# Mutating a minibinder against a DUF493 domain-containing protein

The target was a DUF493 domain-containing protein from a Spirochaetaceae bacterium.

Target sequence: MEDQAPSCSGPFGGATVNYPVQFDLRIIYLKAEVPADLEARLRDLLKTLEVPCSLIQGVAKPEGRYGRMGARVRVDSALIMKKLYAAVAAIPGVKAVF

Starting binder sequence: EEEEEEEESASALFIFYRIILENLPKLIAFLEEDIEEEEKEEGGKKKKEKLEKLKELYEMLKRAMDTQDPTEIMKLFKEFIKKVDELLD

Computed backbone of the complex, before any changes:
């Protein structure tokens, strides 16, 4: 199955990241499946995790099946990073988070 | 001396992109499923070519991470993002 040579501890394996980090979180979602208040849910999720956000932008064409949303965020720890990706991926209709 | 700060920033950048790279296969799998559905009805040949390019860029990103080349990683990731936008448009 997966016999990783190192004793894995999750997405951050043996690597370290100097926190806080600031980056653009990117989301791809299906318009037919996503709640109408996706941006509000994202803002609430970020607030609950204490992740500051300076900008949220979305693009969804009327004829397209997909929408794209980006969020400029600042993450203070590896634990919060893992929670953030998991929570966003759990939003109905979200198909990719990167 | 200030030289160590530059190297530490590069290491943080590599680790950060590793997290992002773990999520790219999920995106590719989703796009592949969607494009296969389009091939059944119309000529989705251009979208399939774009998908194959995304897979190629992902593999090149993995190699760039192994060689720890920050310029190449940033270049390839920008190209990957651009191709995703083109495919979704």
């Amino acid at each position: 199955m997966e016999d990783q040579a190192p004793s894995c501890s999750g997405p951050f394996g043996g690597a370290t990241v100097n926190y806080p980090v600031q980056f653009d979180l990117r989301i791809i979602y299906l318009k037919a499946e996503v709640p109408a208040d996706l941006e509000a849910r994202l803002r609430d999720l970020l607030k609950t995790l204490e992740v500051p956000c300076s900008l949220i932008q979305g693009v969804a064409k009327p004829e397209g099946r997909y929408g794209r949303m980006g969020a400029r965020v600042r993450v203070d720890s590896a634990l919060i990073m893992k929670k953030l990706y998991a929570a966003v991926a759990a939003i109905p209709g979200v198909k990719a988070v990167f | 001396e200030e030289e160590e700060e530059e190297e530490e920033s590069a290491s943080a950048l590599f680790i950060f992109y590793r997290i992002i790279l773990e999520n790219l296969p999920k995106l590719i799998a989703f796009l592949e499923e969607d494009i296969e559905e389009e091939e059944k009805e119309e000529g989705g040949k251009k979208k399939k070519e774009k998908l194959e390019k995304l897979k190629e860029l992902y593999e090149m990103l993995k190699r760039a991470m192994d060689t720890q080349d920050p310029t190449e990683i940033m270049k390839l990731f920008k190209e990957f993002i651009k191709k995703v936008d083109e495919l979704l448009d």

All structures here were predicted, and each verdict on binding was computed from them rather than measured.

## Helix 1 against the target's helices and strands

Step 1 made the binder mutation I15→F, which left predicted binding about the same. In helix 1, I15 had packed against target loop residues T16 and V17. The phenylalanine met target A78 instead, while the pose shifted and binder L13 reached target V17. One nonpolar contact seemed to replace another, and the starting design remained the parent sequence.

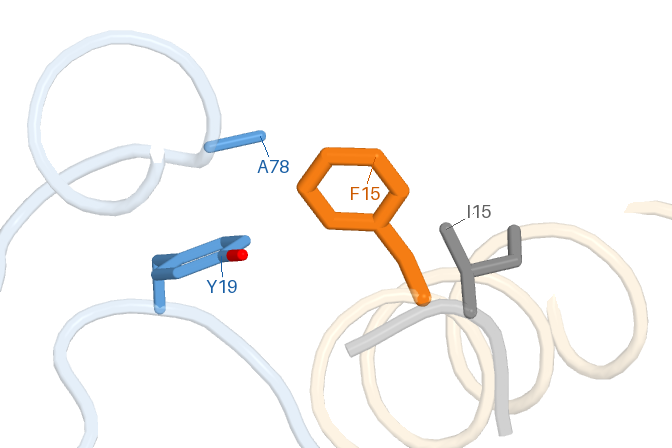
I15→F near target Y19 and A78, with the old binder laid onto the new pose, the old side chain gray, the new one orange and target residues blue. Dashes in these pictures mark polar contacts in a single prediction; the text follows the consensus of the predictions, so the two can differ.

Step 2, L27→F, was favored by the calculation. The leucine in helix 1 had rested on target strand residues A96 and F98, and the phenylalanine kept both and added K95. The pose shifted, bringing binder F16 and I20 against target Y85 and binder I19 against target K82, although binder D34 stopped packing on target Y66. The broader ring probably covered the strand better and helped reseat the helix. This became the parent sequence.

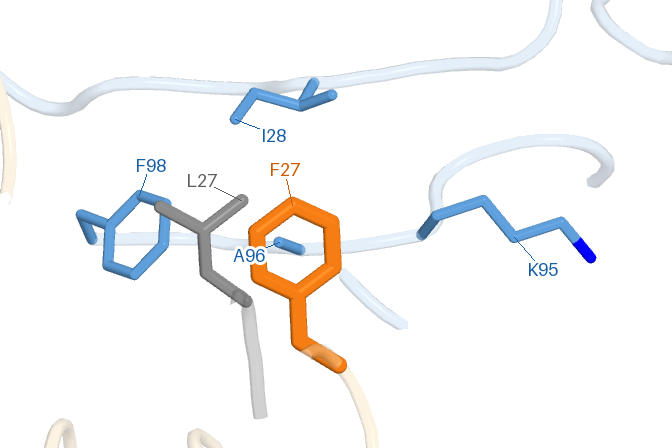
L27→F beside target I28, K95, A96 and F98.

Step 3 combined F14→M, I19→V, F27→Y and Q68→L, and the modelled interface deteriorated sharply, leaving no reliable pose. Binder F14 had only grazed the target and Q68 had no steady contact, whereas I19 had packed on target M81, K82 and Y85. Shortening it or adding a hydroxyl to the ring at 27 might have been costly, but neither was tested alone. The mutations were discarded.

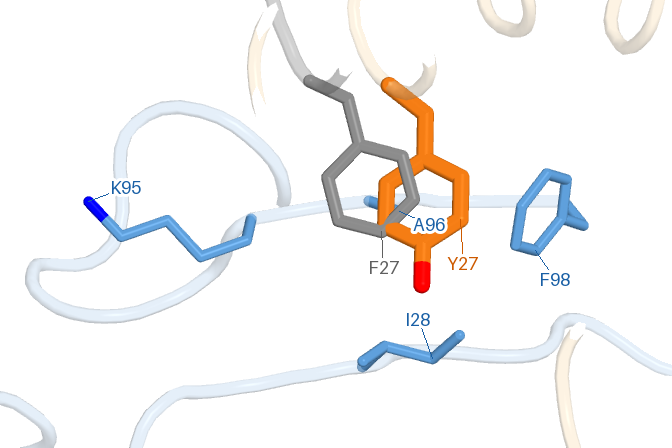
F27→Y with target I28, K95, A96 and F98.

In step 4, I19→V, F30→M, Q68→Y and P70→I were together predicted to impair binding. V19 lost the isoleucine's contacts, M30 kept target Y66 and K95 but lost L30, and I70 lost the proline's contact with target F12. Binder Y68 found no partner. Although L31 reached target Y66 in the shifted pose, the thinner packing overall was a likely cause, and the parent sequence stayed.

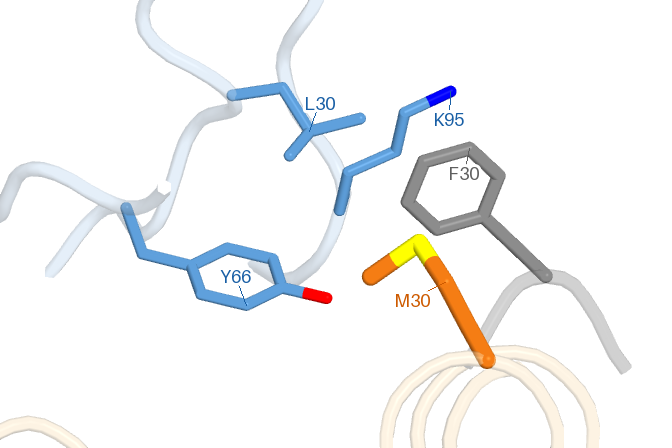
F30→M next to target L30, Y66 and K95.

## The binder's N-terminus and the patch around target Y66

Step 5, E5→Y, made no appreciable difference to the calculation. Neither side chain in this binder loop touched the target consistently, so the ring apparently had nothing to pack against. It was not kept.

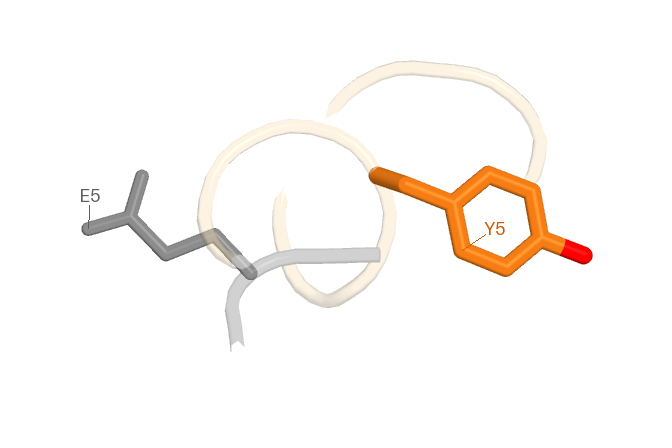
E5→Y, with the old binder laid onto the new pose and no target residue near enough to draw.

Step 6 introduced F14→V, F27→L, F30→R and D89→T, which were strongly disfavored and dropped. The complex could no longer be placed with confidence. The set undid step 2, put a positive charge where F30 had packed on target L30, Y66 and K95, and removed the acid that had paired with target K61 and R68. Any of these might have contributed.

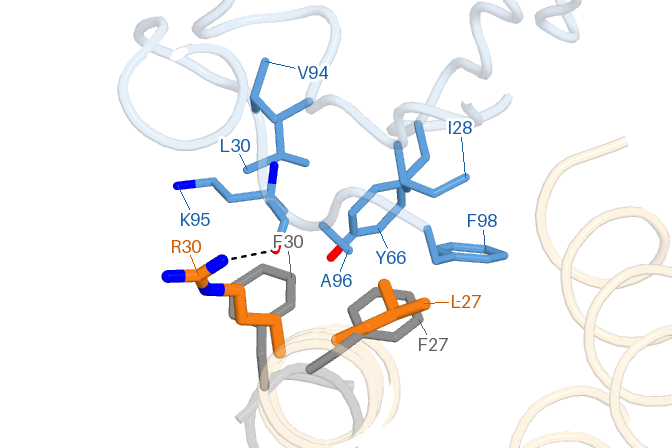
F27→L and F30→R among target I28, L30, Y66, K95, A96 and F98.

With F30→Y in step 7, the modelled interface was about as good as before. The tyrosine still packed on target Y66 and K95 and added a hydrogen bond to Y66, but lost target L30. The polar gain may have offset the nonpolar loss. The parent sequence kept F30.

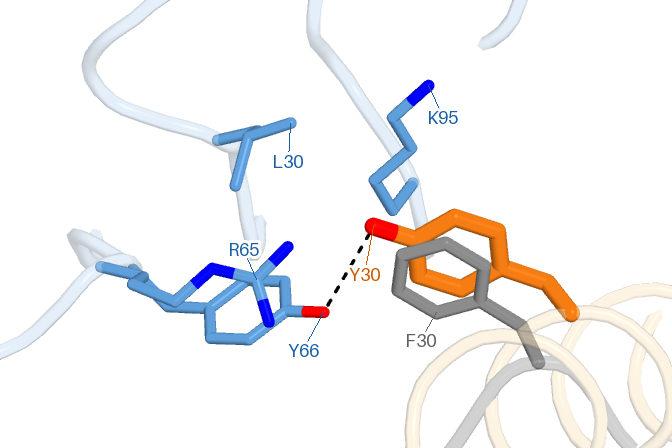
F30→Y near target L30, R65, Y66 and K95.

## Helix 3, helix 1 and the target's strands

Step 8, I81→Y, was predicted to impair binding and was rejected. Both side chains in helix 3 packed on target R26 and F98, and binder D34 and M74 even gained packing on target Y66 and F12, respectively. The contacts did not explain the decline, though the ring may have fitted less well than the compact isoleucine.

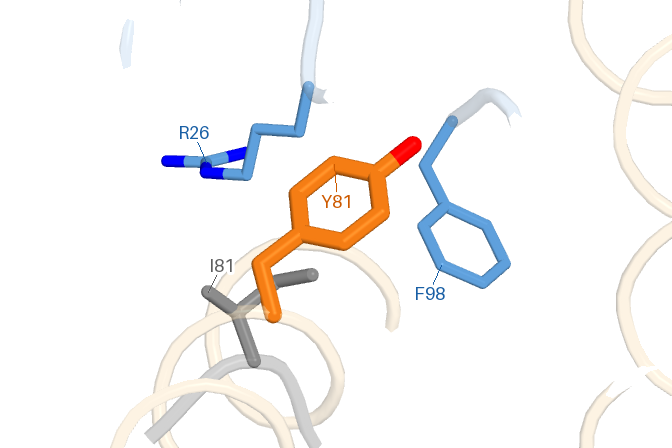
I81→Y against target R26 and F98.

The calculation disfavored step 9, which comprised L24→F, F30→Q, D34→W and D89→E. The binder took a different pose. Q30 packed on target A96 and hydrogen-bonded to the V97 backbone, while W34 spread over target I28, Y66, K95 and A96 and still hydrogen-bonded to Y66. However, the salt bridges from binder 34 to target R65 and from binder 89 to target K61 and R68 vanished, and F24 lost the leucine's light contact with target F98. The new packing apparently failed to compensate, and the set was dropped.

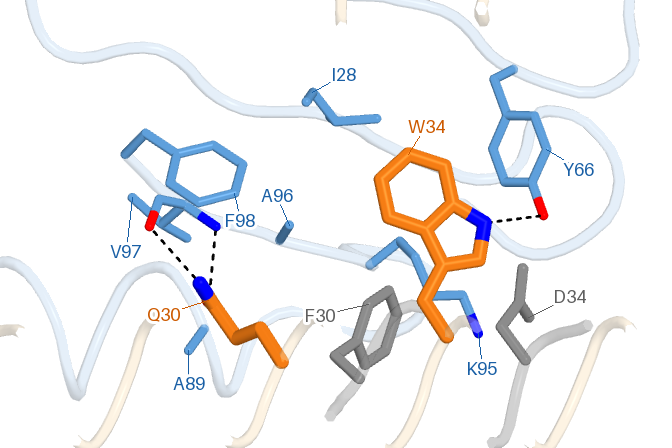
F30→Q and D34→W near target I28, Y66, K95, A96 and V97, with the old binder laid onto the new pose.

Step 10 made I19→Y, F27→I, I81→E and D85→E, and the modelled interface deteriorated severely. No dependable pose emerged. Three hydrophobic packing residues had changed at once, one becoming an acid beside target F98, along with the aspartate that had paired with target R68. The damage could not be assigned to one mutation, and none was kept.

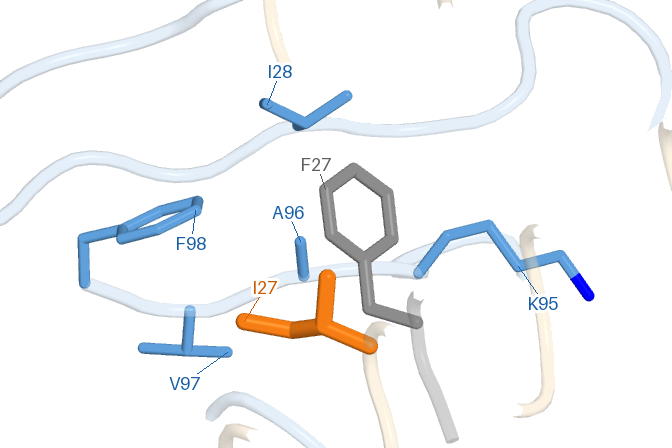
F27→I with target I28, K95, A96, V97 and F98.

## Helix 1 between target Y19 and Y85

In step 11, A12→Y, I19→Q, L88→F and D89→K were predicted to impair binding greatly, with no trustworthy pose. Binder A12 had packed on target Y19, and L88 on target I28, Y66 and R68, so larger rings may have crowded these sites. The set also made position 19 polar and reversed the charge facing target K61 and R68. The parent sequence was retained.

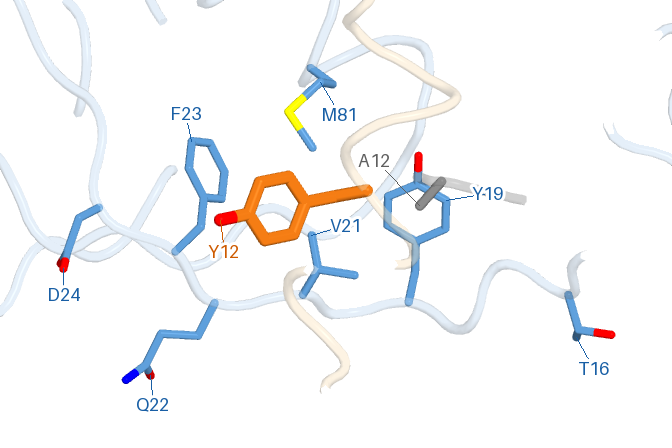
A12→Y near target T16, Y19, V21, F23 and M81.

Step 12, F16→R, was strongly favored by the calculation. The phenylalanine in helix 1 had packed on target F23, M81 and Y85. Arginine kept all three contacts and added hydrogen bonds to target Y85 and the backbone of target D24. Its long stem probably served as a packing group while its guanidinium tip satisfied polar atoms that a phenyl ring could not. This became the parent sequence.

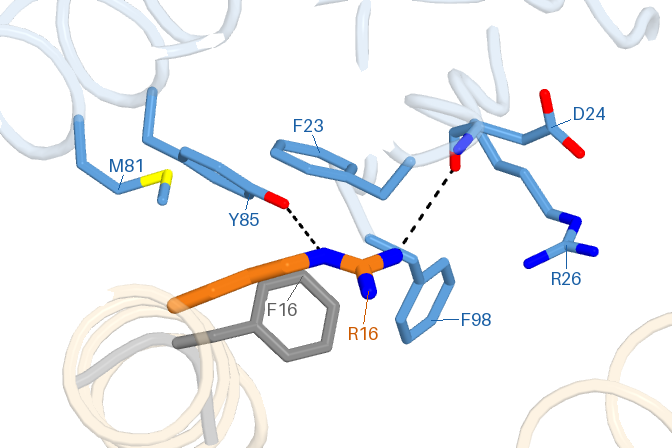
F16→R among target F23, D24, R26, M81, Y85 and F98.

Predicted binding barely moved in step 13, with E8→K, L13→M, P70→V and D85→E. K8 brushed target N18 where the glutamate had brushed Y19, M13 grazed target F23, and V70 lost target F12. E85 kept the salt bridge to target R68, with packing in place of a backbone hydrogen bond. These small exchanges seemed to balance and were not carried forward.

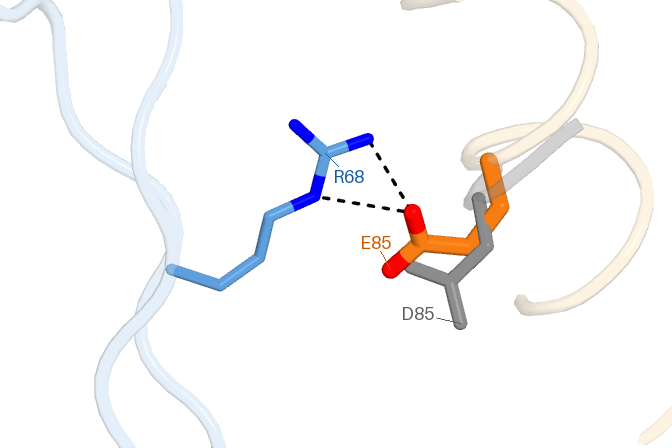
D85→E facing target R68.

Step 14 brought E8→V, S11→V, R16→K and F77→V, and the modelled interface deteriorated. In a shifted pose, K16 hydrogen-bonded to the target backbone at D24 and F98 and packed on F98, but left F23, M81 and Y85. V11 gained target V17, N18 and V21, while V8 and V77 had no steady contacts and binder A12 and I15 lost packing. Positive charge alone seemed not to reproduce arginine's fit, though the other mutations clouded the comparison. The set was discarded.

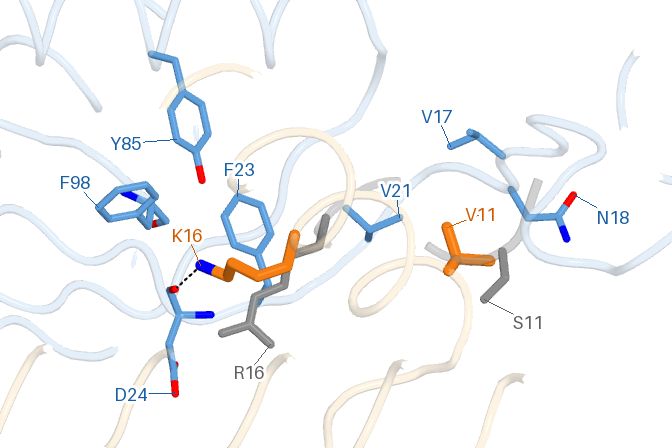
R16→K and S11→V near target V17, N18, V21, F23, D24, Y85 and F98, with the old binder laid onto the new pose.

Step 15, with E5→Y, A12→V, I15→Y and R16→W, was heavily disfavored. W16 kept the arginine's packing partners and its hydrogen bond to target Y85, and added target F12 and V21, but lost the bond to the D24 backbone. As the pose shifted, V12 traded target V21 for V17, Y15 traded target A78 for K82, and Y5 made no steady contact. The combined bulk may have displaced the helix, and the parent sequence stood.

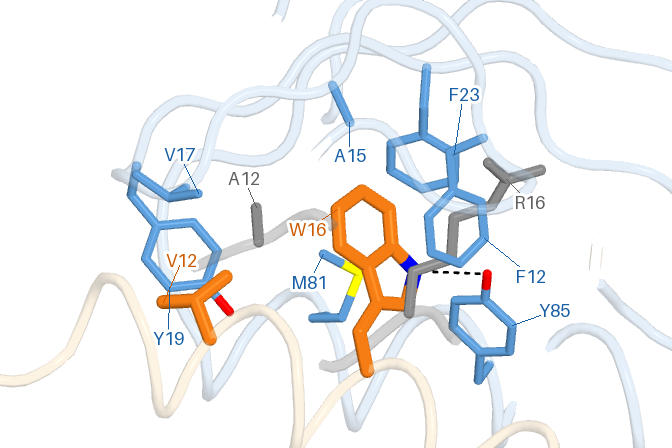
R16→W and A12→V beside target F12, V17, Y19, F23, M81 and Y85.

## Other positions along helices 1 and 3

Step 16, N23→Q, was neutral in the calculation and was not kept. The asparagine in helix 1 had no steady contact, whereas the longer glutamine packed on target V97 and hydrogen-bonded to its backbone. Why this brought no benefit was unclear.

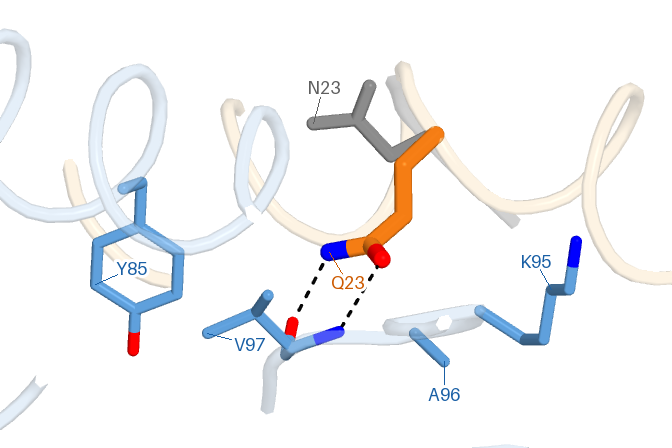
N23→Q near target Y85, K95, A96 and V97.

E8→Q in step 17 left the modelled interface essentially unchanged. The glutamate had only skimmed target Y19 and the glutamine had no lasting contact, suggesting that this charge mattered little. E8 stayed.

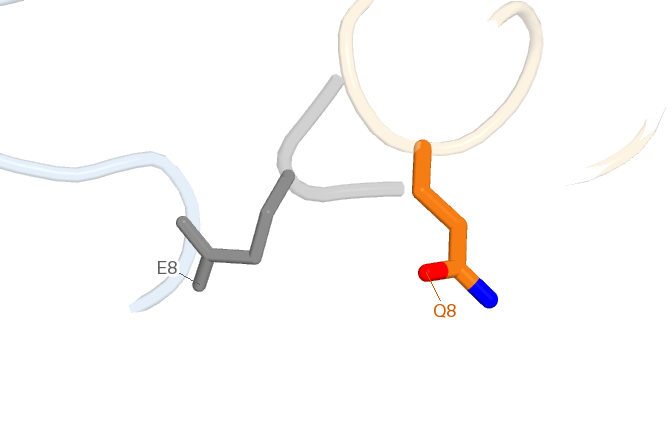
E8→Q, with the old binder laid onto the new pose and no target residue within drawing range.

The calculation disfavored V84→P in step 18, and it was dropped. Proline packed on target I28 and F98, which the valine had barely reached. Binder I81 lost target F98 but gained a backbone hydrogen bond to target R26, and binder F27 and M74 gained packing. Proline lacks the amide hydrogen that a helix needs, so strain in helix 3 may have outweighed the added contacts.

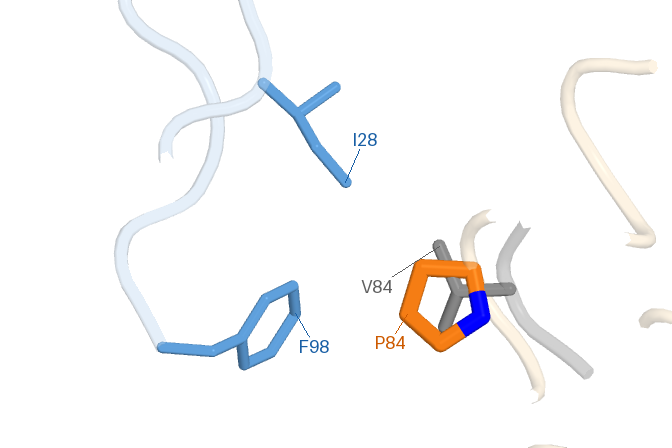
V84→P beside target I28 and F98.

Step 19 combined E5→Y, S11→K, D34→E and L88→I, and was predicted to improve binding. K11 packed on target T16, where the serine had only grazed P11 and A15. E34 kept the salt bridge to target R65 but lost the hydrogen bond to Y66, and I88 kept the leucine's partners, target I28, Y66 and R68. Y5, neutral alone in step 5, still had no steady contact. The gain could not be traced to one mutation, and all four were carried forward.

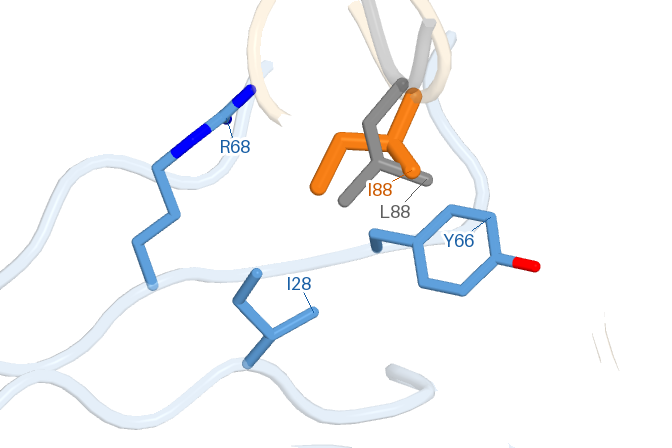
L88→I against target I28, Y66 and R68.

## What the target wants from a binder

The best design carried E5→Y, S11→K, F16→R, L27→F, D34→E and L88→I. Its interface was confidently modelled, and it was predicted to bind far better than the starting design.

Final binder sequence: EEEEYEEESAKALFIRYRIILENLPKFIAFLEEEIEEEEKEEGGKKKKEKLEKLKELYEMLKRAMDTQDPTEIMKLFKEFIKKVDELID

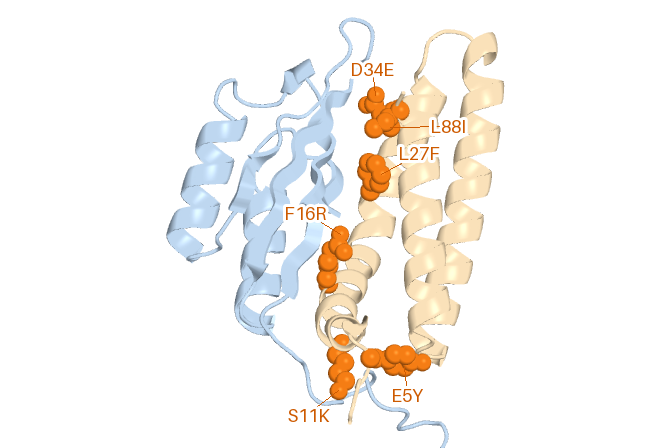
The final complex, with the target pale blue, the binder pale orange and side chains that differ from the start as orange spheres.

The predictions most clearly favored two residues in binder helix 1. Arginine at 16 packed on target F23, M81 and Y85 while hydrogen-bonding to Y85 and the D24 backbone, and phenylalanine at 27 covered target K95 and A96.

The favored designs surrounded these with nonpolar packing: a small alanine at 12 against target Y19 and V21, isoleucine at 19 against target M81, K82 and Y85, and phenylalanine at 30 against target L30, Y66 and K95, where tyrosine did about as well. In helix 3, they had isoleucine at 81 on target F98, and leucine or isoleucine at 88 on target I28, Y66 and R68. Acids at binder 34, 85 and 89 paired with target R65, R68 and K61, respectively.

The calculation gave little reward for single mutations at binder 5, 8, 15 or 23, and disfavored tyrosine at 81 and proline at 84. It also disfavored every combination that replaced R16, I19, F27 or D89, although those mutations were never isolated. Added contacts alone were a poor guide, and the predictions favored keeping the existing packing and salt bridges while building on them.